Scientist: The target is imidazole glycerol phosphate synthase subunit HisH, from Candidatus Bathyarchaeota archaeon: MLKFAIVNYGVGNLRNVKRGFENLGVNASITNDQKEILESDAIIFPGVGAFAEAMKNLSPIKNELKETITAGKPVFGICLGLQLLFTKSHEGGVSYGLGLVKGEITKILANVKLPHIGWNTIEIARKNPIVEGIPNNSFMYFVHTYIPKPTQEEVTVAETEYGTRFPSIIAKKNVFATQFHPEKSGKTGLKILENFVKIVKR

The starting nanobody, numbered sequentially along its chain, is: QVQLQESGGGLVQAGGSLRLSCAASGNSFSTYLVGWYRQAPGKEREFVAGIYGDRTSYADSVKGRFTISRDNAKNTVYLQMNSLKPEDTAVYYCAALSGSGLYEYWGQGTQVTVSS

Structure prediction before any mutation:
């Protein structure tokens, strides 16, 4: 049975993420213990909340996390967790992330209400195992004010429009992430989690 | 709580049209994601069309032939199905997902049969 570590850095309701993976036959644990995270079969970076506060809480294990992920450990980031994978964020000033994906997190600069809350579609831009069986223009649940701006276009698997276009699914080697909450996006969102489990199984 | 009732199914010849209705009773679902799904015998239930506010989405197999719409005054969502094909034969289900993503409601389904 696979063991997934859902990183608890003190923000958000993580029960839906845990249940989503448990329904897929995964032993999912919510944890802040370094040993448990590093020994897991995959690392899940969940949540909503402040970028800088999350990175402060991750700071003691940041180097070990980067090392194990670069060595091949699968990662799935959700919302804030996607953003933590990037070089830096402009939320509340400049804060540096894990730097696993080159690029920046910036505020949505458009004449729209913020935060972006509710159902919106994803347009699949690139084939990837993470979107296997996901219909183009599927509805997913979003709640965010900031968006990723990767420097490399090839990491963008899907995009969403809300005043501006932004990557809503990112993939780079063993690192996968969604700006939306697949655990709150119904059956199609749960299919994204299933695809990640299949990727971890190889 | 929302209760959903589909209507408008039936038997139609290929090339014909049908209009499905999904009426909600109980609470209004005007702020919900409402979708149509279908299930043919021996197959998995598949997405057909969805509507959230002004946003709509369609499965590739029905794009250009089916149109989803909403009448909030009647608390009803419609699926206009044109240029029907035998492969559209299925039980069609209406589903509503709350704006928080926490609640999911399903109707009983309505049979659509398209003959050659």
């Amino acid at each position: 049975m696979l063991k997934f570590a859902i990183v608890n850095y003190g923000v958000g309701n993580l029960r839906n993420v845990k249940r989503g993976f448990e329904n897929l036959g995964v032993n999912a644990s919510i944890t802040n213990d370094q040993k448990e995270i590093l020994e897991s079969d995959a690392i899940i970076f969940p949540g909503v909340g402040a970028f800088a506060e999350a990175m402060k809480n991750l700071s003691p294990i940041k180097n070990e996390l980067k090392e194990t992920i670069t060595a091949g450990k699968p990662v799935f980031g959700i919302c804030l967790g996607l953003q933590l994978l990037f070089t830096k964020s402009h939320e509340g000033g400049v804060s540096y992330g894990l730097g696993l994906v080159k690029g920046e997190i910036t505020k949505i600069l458009a004449n729209v209400k913020l935060p972006h809350i509710g159902w919106n579609t994803i347009e699949i831009a690139r084939k990837n195992p993470i979107v296997e069986g996901i219909p183009n223009n599927s509805f997913m649940y979003f709640v965010h004010t900031y968006i990723p701006k990767p420097t490399q276009e090839e990491v963008t698997v899907a995009e969403t429009e809300y005043g501006t276009r932004f990557p809503s699914i990112i993939a780079k080697k063993n690192v996968f992430a969604t700006q939306f909450h697949p655990e709150k996006s119904g059956k199609t969102g749960l299919k994204i989690l299933e695809n990640f489990v299949k990727i971890v199984k190889r | 709580q929302v209760q959903l009732q589909e209507s408008g199914g039936g038997l139609v010849q290929a090339g014909g049209s049908l209009r499905l209705s999904c009426a909600a009773s109980g609470n209004s679902f005007s702020t919900y994601l409402v979708g149509w799904y279908r299930q043919a015998p021996g197959k998995e239930r598949e997405f057909v069309a969805g509507i959230y506010g002004d946003r709509t989405s369609y499965a590739d197999s029905v794009k250009g032939r089916f149109t989803i719409s909403r009448d909030n005054a009647k608390n009803t969502v419609y699926l206009q199905m044109n240029s029907l094909k035998p492969e559209d034969t299925a039980v069609y289900y209406c589903a509503a997902l709350s704006g928080s993503g926490l609640y999911e409601y399903w109707g009983q389904g309505t049979q659509v049969t398209v003959s050659s």

Colleague: However plausible they seem, the structures and binding effects here are all computed, not measured.

Scientist: Is binding impaired by G50S, in the binder's CDR2?

Colleague: Yes, it's predicted to be impaired. G50 only grazes the target's F139, and the serine mutant can't be placed reliably on the target. There may be little room for a side chain here. The starting design stays.

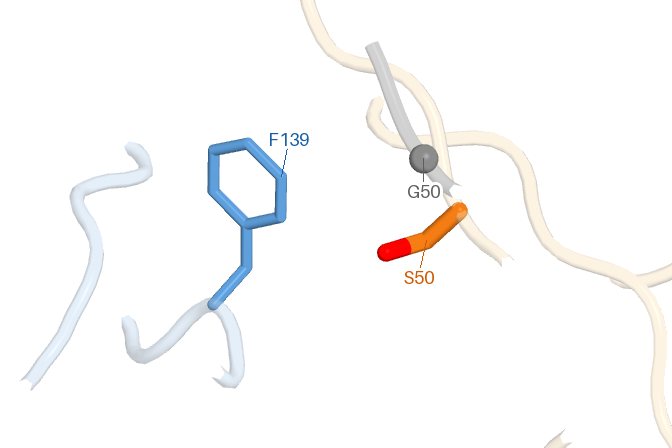
G50S beside target F139, with the old residue gray, the new side chain orange and the target blue. Only one of the repeated predictions is pictured each time, with dashes for its possible hydrogen bonds; the description keeps to bonds found in a majority of the models.

Scientist: Does S57T give better affinity than the starting design has?

Colleague: No, far poorer predicted affinity, so it's dropped. S57, in CDR2, hydrogen-bonds to the backbone of target N137 and rests against N137 and F139. With threonine, no dependable binding arrangement emerges. The hydroxyl survives the edit, so the added methyl may be what fits badly.

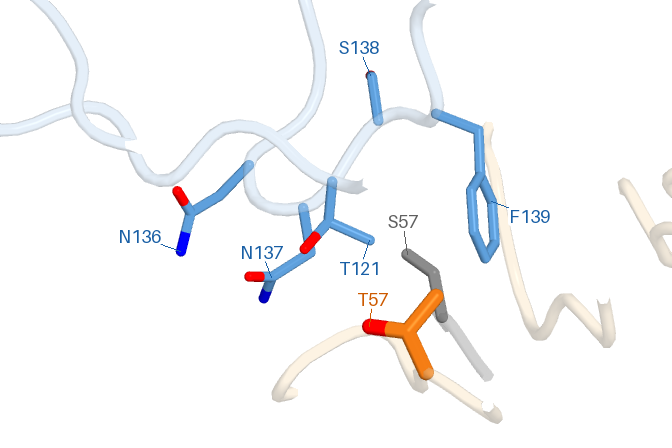
S57T with target T121, N137 and F139.

Scientist: Can you tell me how binding shifts, if at all, with G101Q?

Colleague: It shifts upward in the prediction, making this the best design so far. G101, in CDR3, brushes target W119, Y141 and K184, whereas Q101 has no lasting contact. The binder's L102 now settles against target N16 and K184, while its S98 loses a backbone hydrogen bond to target W119. Replacing a flexible glycine may favor a loop shape that brings the leucine into play.

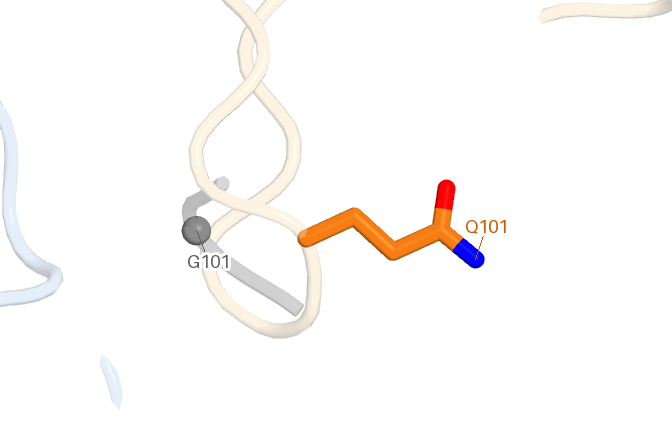
G101Q, with the old binder laid onto the new pose and no target residue near enough to draw.

Scientist: Is binding impaired by adding Y103D?

Colleague: Not at all; it's predicted to be greatly enhanced, and the edit is carried forward with G101Q. Neither tyrosine nor aspartate at this CDR3 position touches the target consistently, so the contacts don't explain the gain.

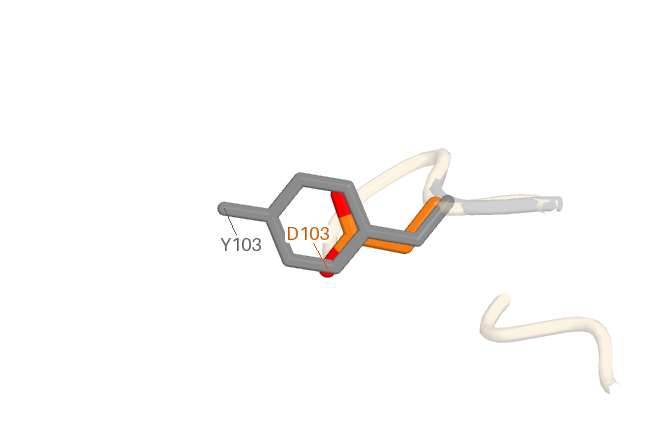
Y103D, with no target residue close enough to show.

Scientist: Does L33A/L102D give better affinity than the best design so far?

Colleague: No, the computed affinity is far poorer, and both leucines stay. L33, in CDR1, lies against target W119 and F139, and L102 against target N16 and K184. The mutant has no trustworthy pose. Shrinking one leucine and making the other charged could each cost nonpolar contact, but this pair can't separate the effects.

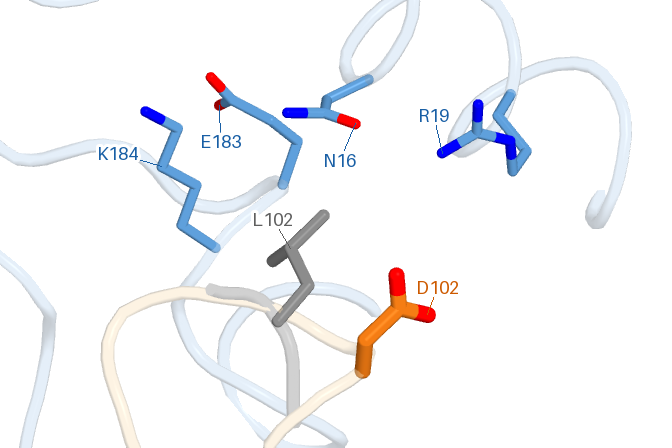
L102D laid onto the earlier design's pose, with target N16, R19, E183 and K184.

Scientist: How does binding shift, if at all, with Y52H?

Colleague: Sharply downward, by prediction, so tyrosine remains. Y52, in CDR2, covers target G118, W119 and F139. Histidine keeps the two aromatic partners but loses G118, and the binder's S57 stops packing against target N137. The smaller ring probably can't span the patch.

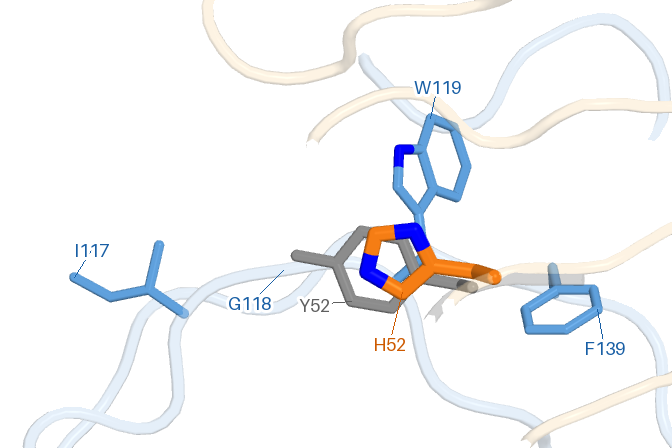
Y52H with target I117, G118, W119 and F139.

Scientist: Is binding impaired by L33V/S100N?

Colleague: Yes, severely in the model, and neither edit is kept. V33 still meets target W119 and F139, and binder position 100 still only skims target Y141. However, the binder's L97 loses the backbone hydrogen bond it makes to W119 in the best design so far. Binder F47 and W106 gain contacts with target P135 and K187 respectively, while binder R45 approaches the likewise positive K187. That suggests a less favorable seating, which can't be pinned on either edit.

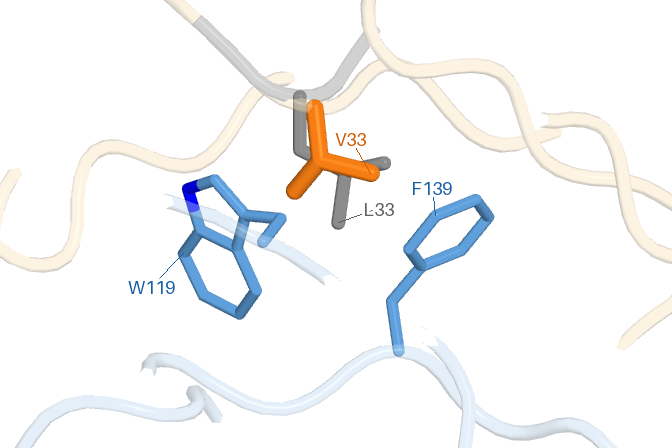
L33V with target W119 and F139.

Scientist: Does Y52I improve on the affinity of the best design so far?

Colleague: No, expected affinity is far poorer, so it's discarded. Like histidine, isoleucine touches target W119 and F139 but misses G118, and binder R45 again nears target K187. Hydrophobicity alone apparently doesn't replace tyrosine's long, flat side chain.

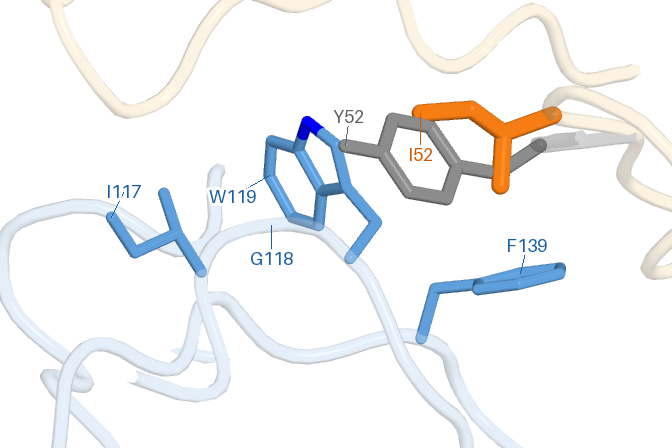
Y52I with target I117, G118, W119 and F139.

Scientist: Which way does binding move, if at all, with S57G/S98Q?

Colleague: Far downward in the prediction, so both serines stay. G57 gives up the hydrogen bond to target N137 and the close fit against N137 and F139. Q98, like the serine, hardly reaches target W119. Binder R55 loses its hydrogen bond to target N120 and gains contact with target Y162. Binder F47 also meets target P135, and binder R45 nears target K187. A loosened CDR2 is a plausible cause, though neither edit is isolated.

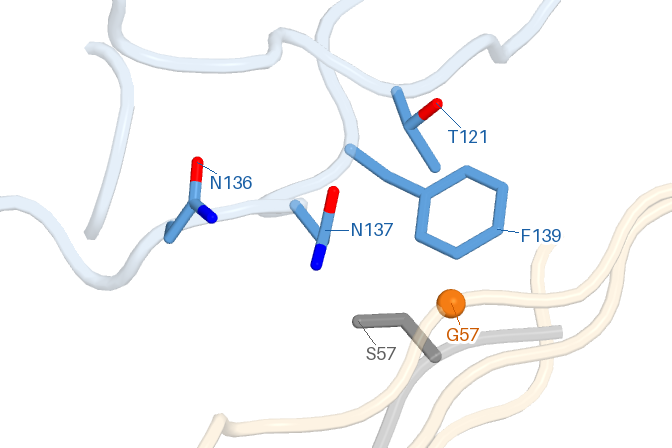
S57G with target T121, N136, N137 and F139.

Scientist: Is binding impaired by G99E?

Colleague: Yes, it's predicted to be badly impaired, so glycine is retained. G99, in CDR3, lightly touches target W119, Y141 and K184, and glutamate merely grazes target G118, W119 and Y141. Binder L97 loses its backbone hydrogen bond to W119, and binder L102 comes away from target N16. Glycine may permit a loop shape that supports both contacts.

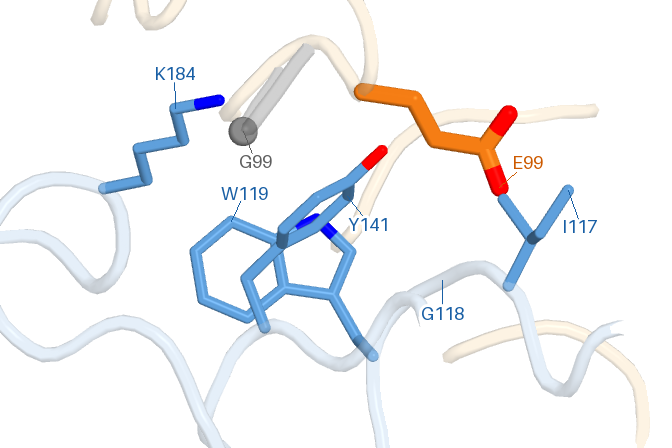
G99E with target G118, W119, Y141 and K184.

Scientist: Does Y52N give better affinity than the best design so far?

Colleague: No, far poorer modelled affinity, and it's set aside. Where tyrosine spans target G118, W119 and F139, the asparagine mutant finds no convincing placement. A small amide presumably offers too little surface, in keeping with the histidine and isoleucine results.

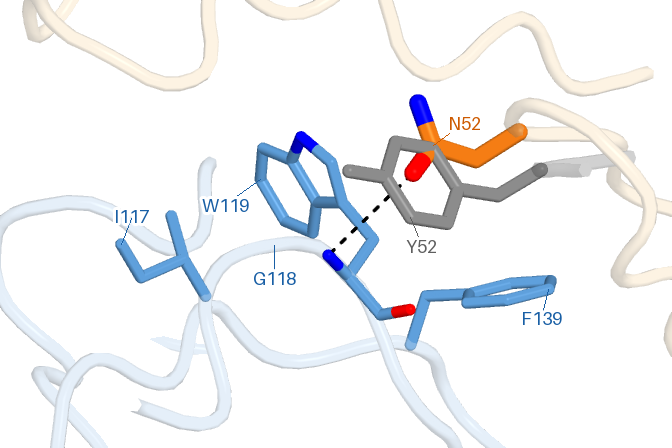
Y52N with target I117, G118, W119 and F139.

Scientist: Could you say how binding shifts, if at all, with L97I?

Colleague: It's predicted to shift downward, so leucine stays. Both residues sit against target W119 and hydrogen-bond to it through their backbone, so the contacts don't account for the loss. Branching nearer the backbone may suit this part of CDR3 less well.

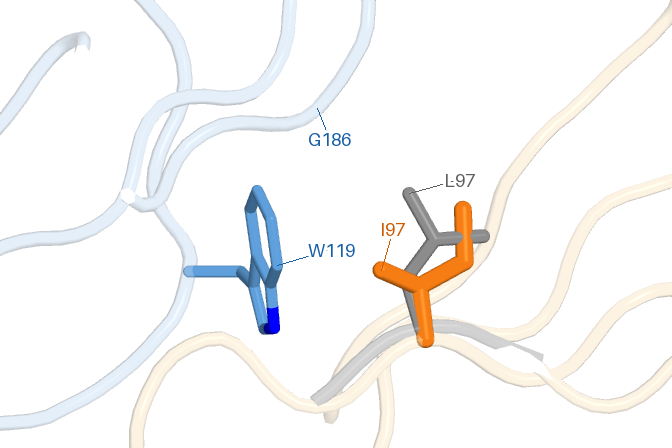
L97I with target W119 and G186.

Scientist: Is binding impaired by R55H/L97P?

Colleague: Yes, heavily, according to the prediction, and the pair is dropped. R55, in CDR2, hydrogen-bonds to target N120 and the backbone of target W119, and lies along N120 and F139. Binder L97 also holds W119. The mutant has no reliable pose. Histidine lacks arginine's reach, and proline constrains the backbone and removes its amide hydrogen, so either could be responsible.

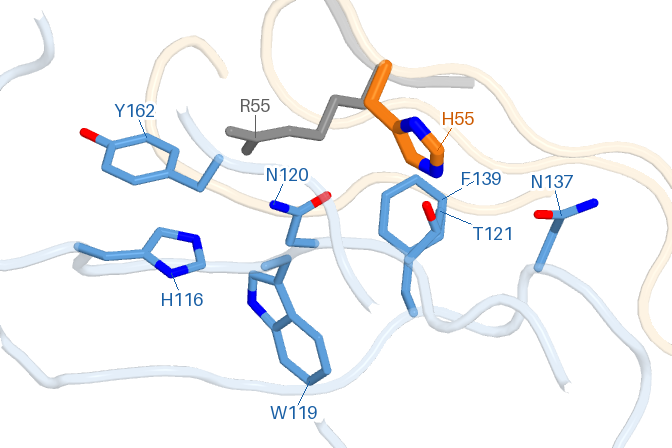
R55H laid onto the earlier design's pose, with target W119, N120, F139 and Y162.

Scientist: Does F29I/T31N give better affinity than the best design so far?

Colleague: Yes, better predicted affinity, and both edits are carried forward. Neither CDR1 position makes a persistent contact with the target before or after, so the contacts leave the gain unexplained, and neither edit can take the credit alone.

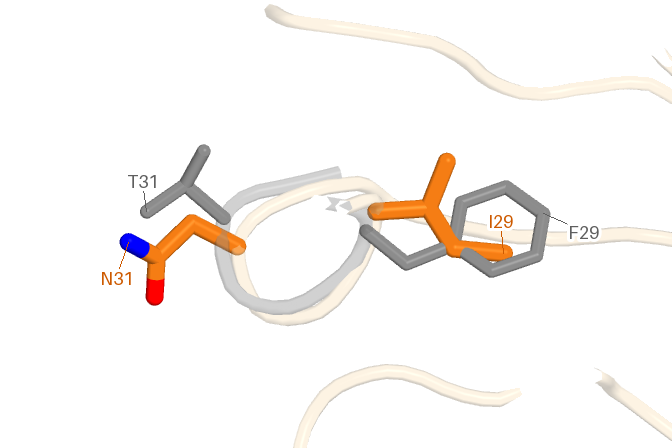
F29I/T31N, with no target residue near enough to draw.

Scientist: How does binding shift, if at all, when L33A is the only new edit?

Colleague: Steeply downward in the model, so L33 stays. Leucine nestles against target W119 and F139, while the alanine mutant can't be positioned with confidence. A methyl group is probably too small to fill that space. This edit could therefore suffice to explain the L33A/L102D result, leaving the effect of L102D unknown.

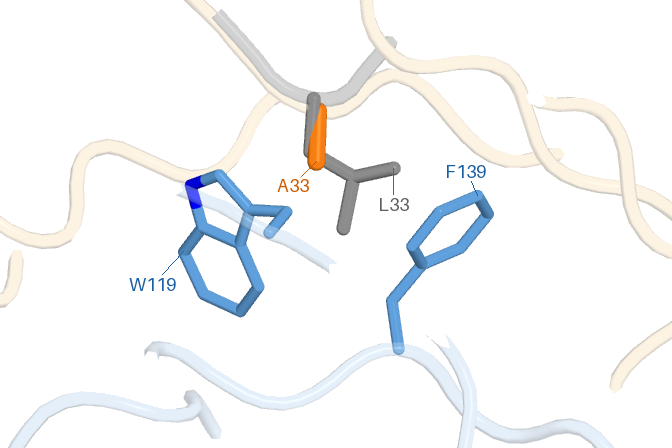
L33A with target W119 and F139.

Scientist: Which design is best overall?

Colleague: The one carrying F29I/T31N/G101Q/Y103D, which has a confidently modelled interface and is predicted to bind far better than the start: QVQLQESGGGLVQAGGSLRLSCAASGNSISNYLVGWYRQAPGKEREFVAGIYGDRTSYADSVKGRFTISRDNAKNTVYLQMNSLKPEDTAVYYCAALSGSQLDEYWGQGTQVTVSS

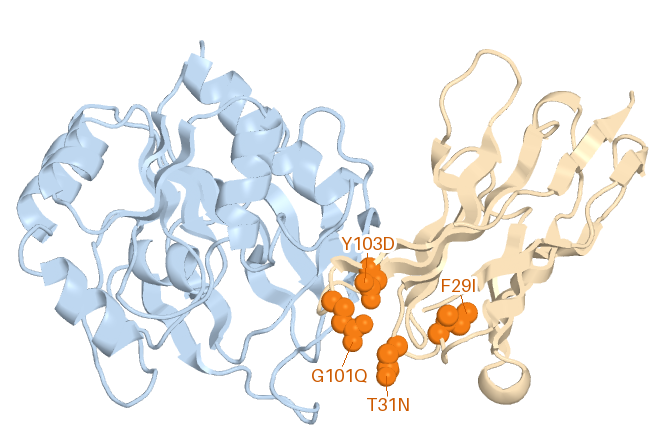
The whole final complex, with the target pale blue, the binder pale orange and the side chains that differ from the start as orange spheres.

Scientist: What does this target want from a binder?

Colleague: The predictions favor close coverage of the target's aromatic W119 and F139, bordered by hydrogen bonds. On the binder, that means leucines at 33 and 97, with the backbone of 97 bonded to W119, and a tyrosine at 52 that also reaches target G118. A long arginine at 55 bonds to target W119 and N120, and a small serine at 57 to target N137. Leucine at 102 adds contact with target N16 and K184, although neither 55 nor 102 is edited alone.

They disfavor smaller side chains at binder positions 33 and 52, branching near the backbone at 57 and 97, and replacing the glycines at 50 and 99, at least with serine and glutamate respectively. The predicted gains come from Q101, D103 and the I29/N31 pair, none of which steadily touches the target, so the favored approach is to preserve the contact core and vary the loop positions around it.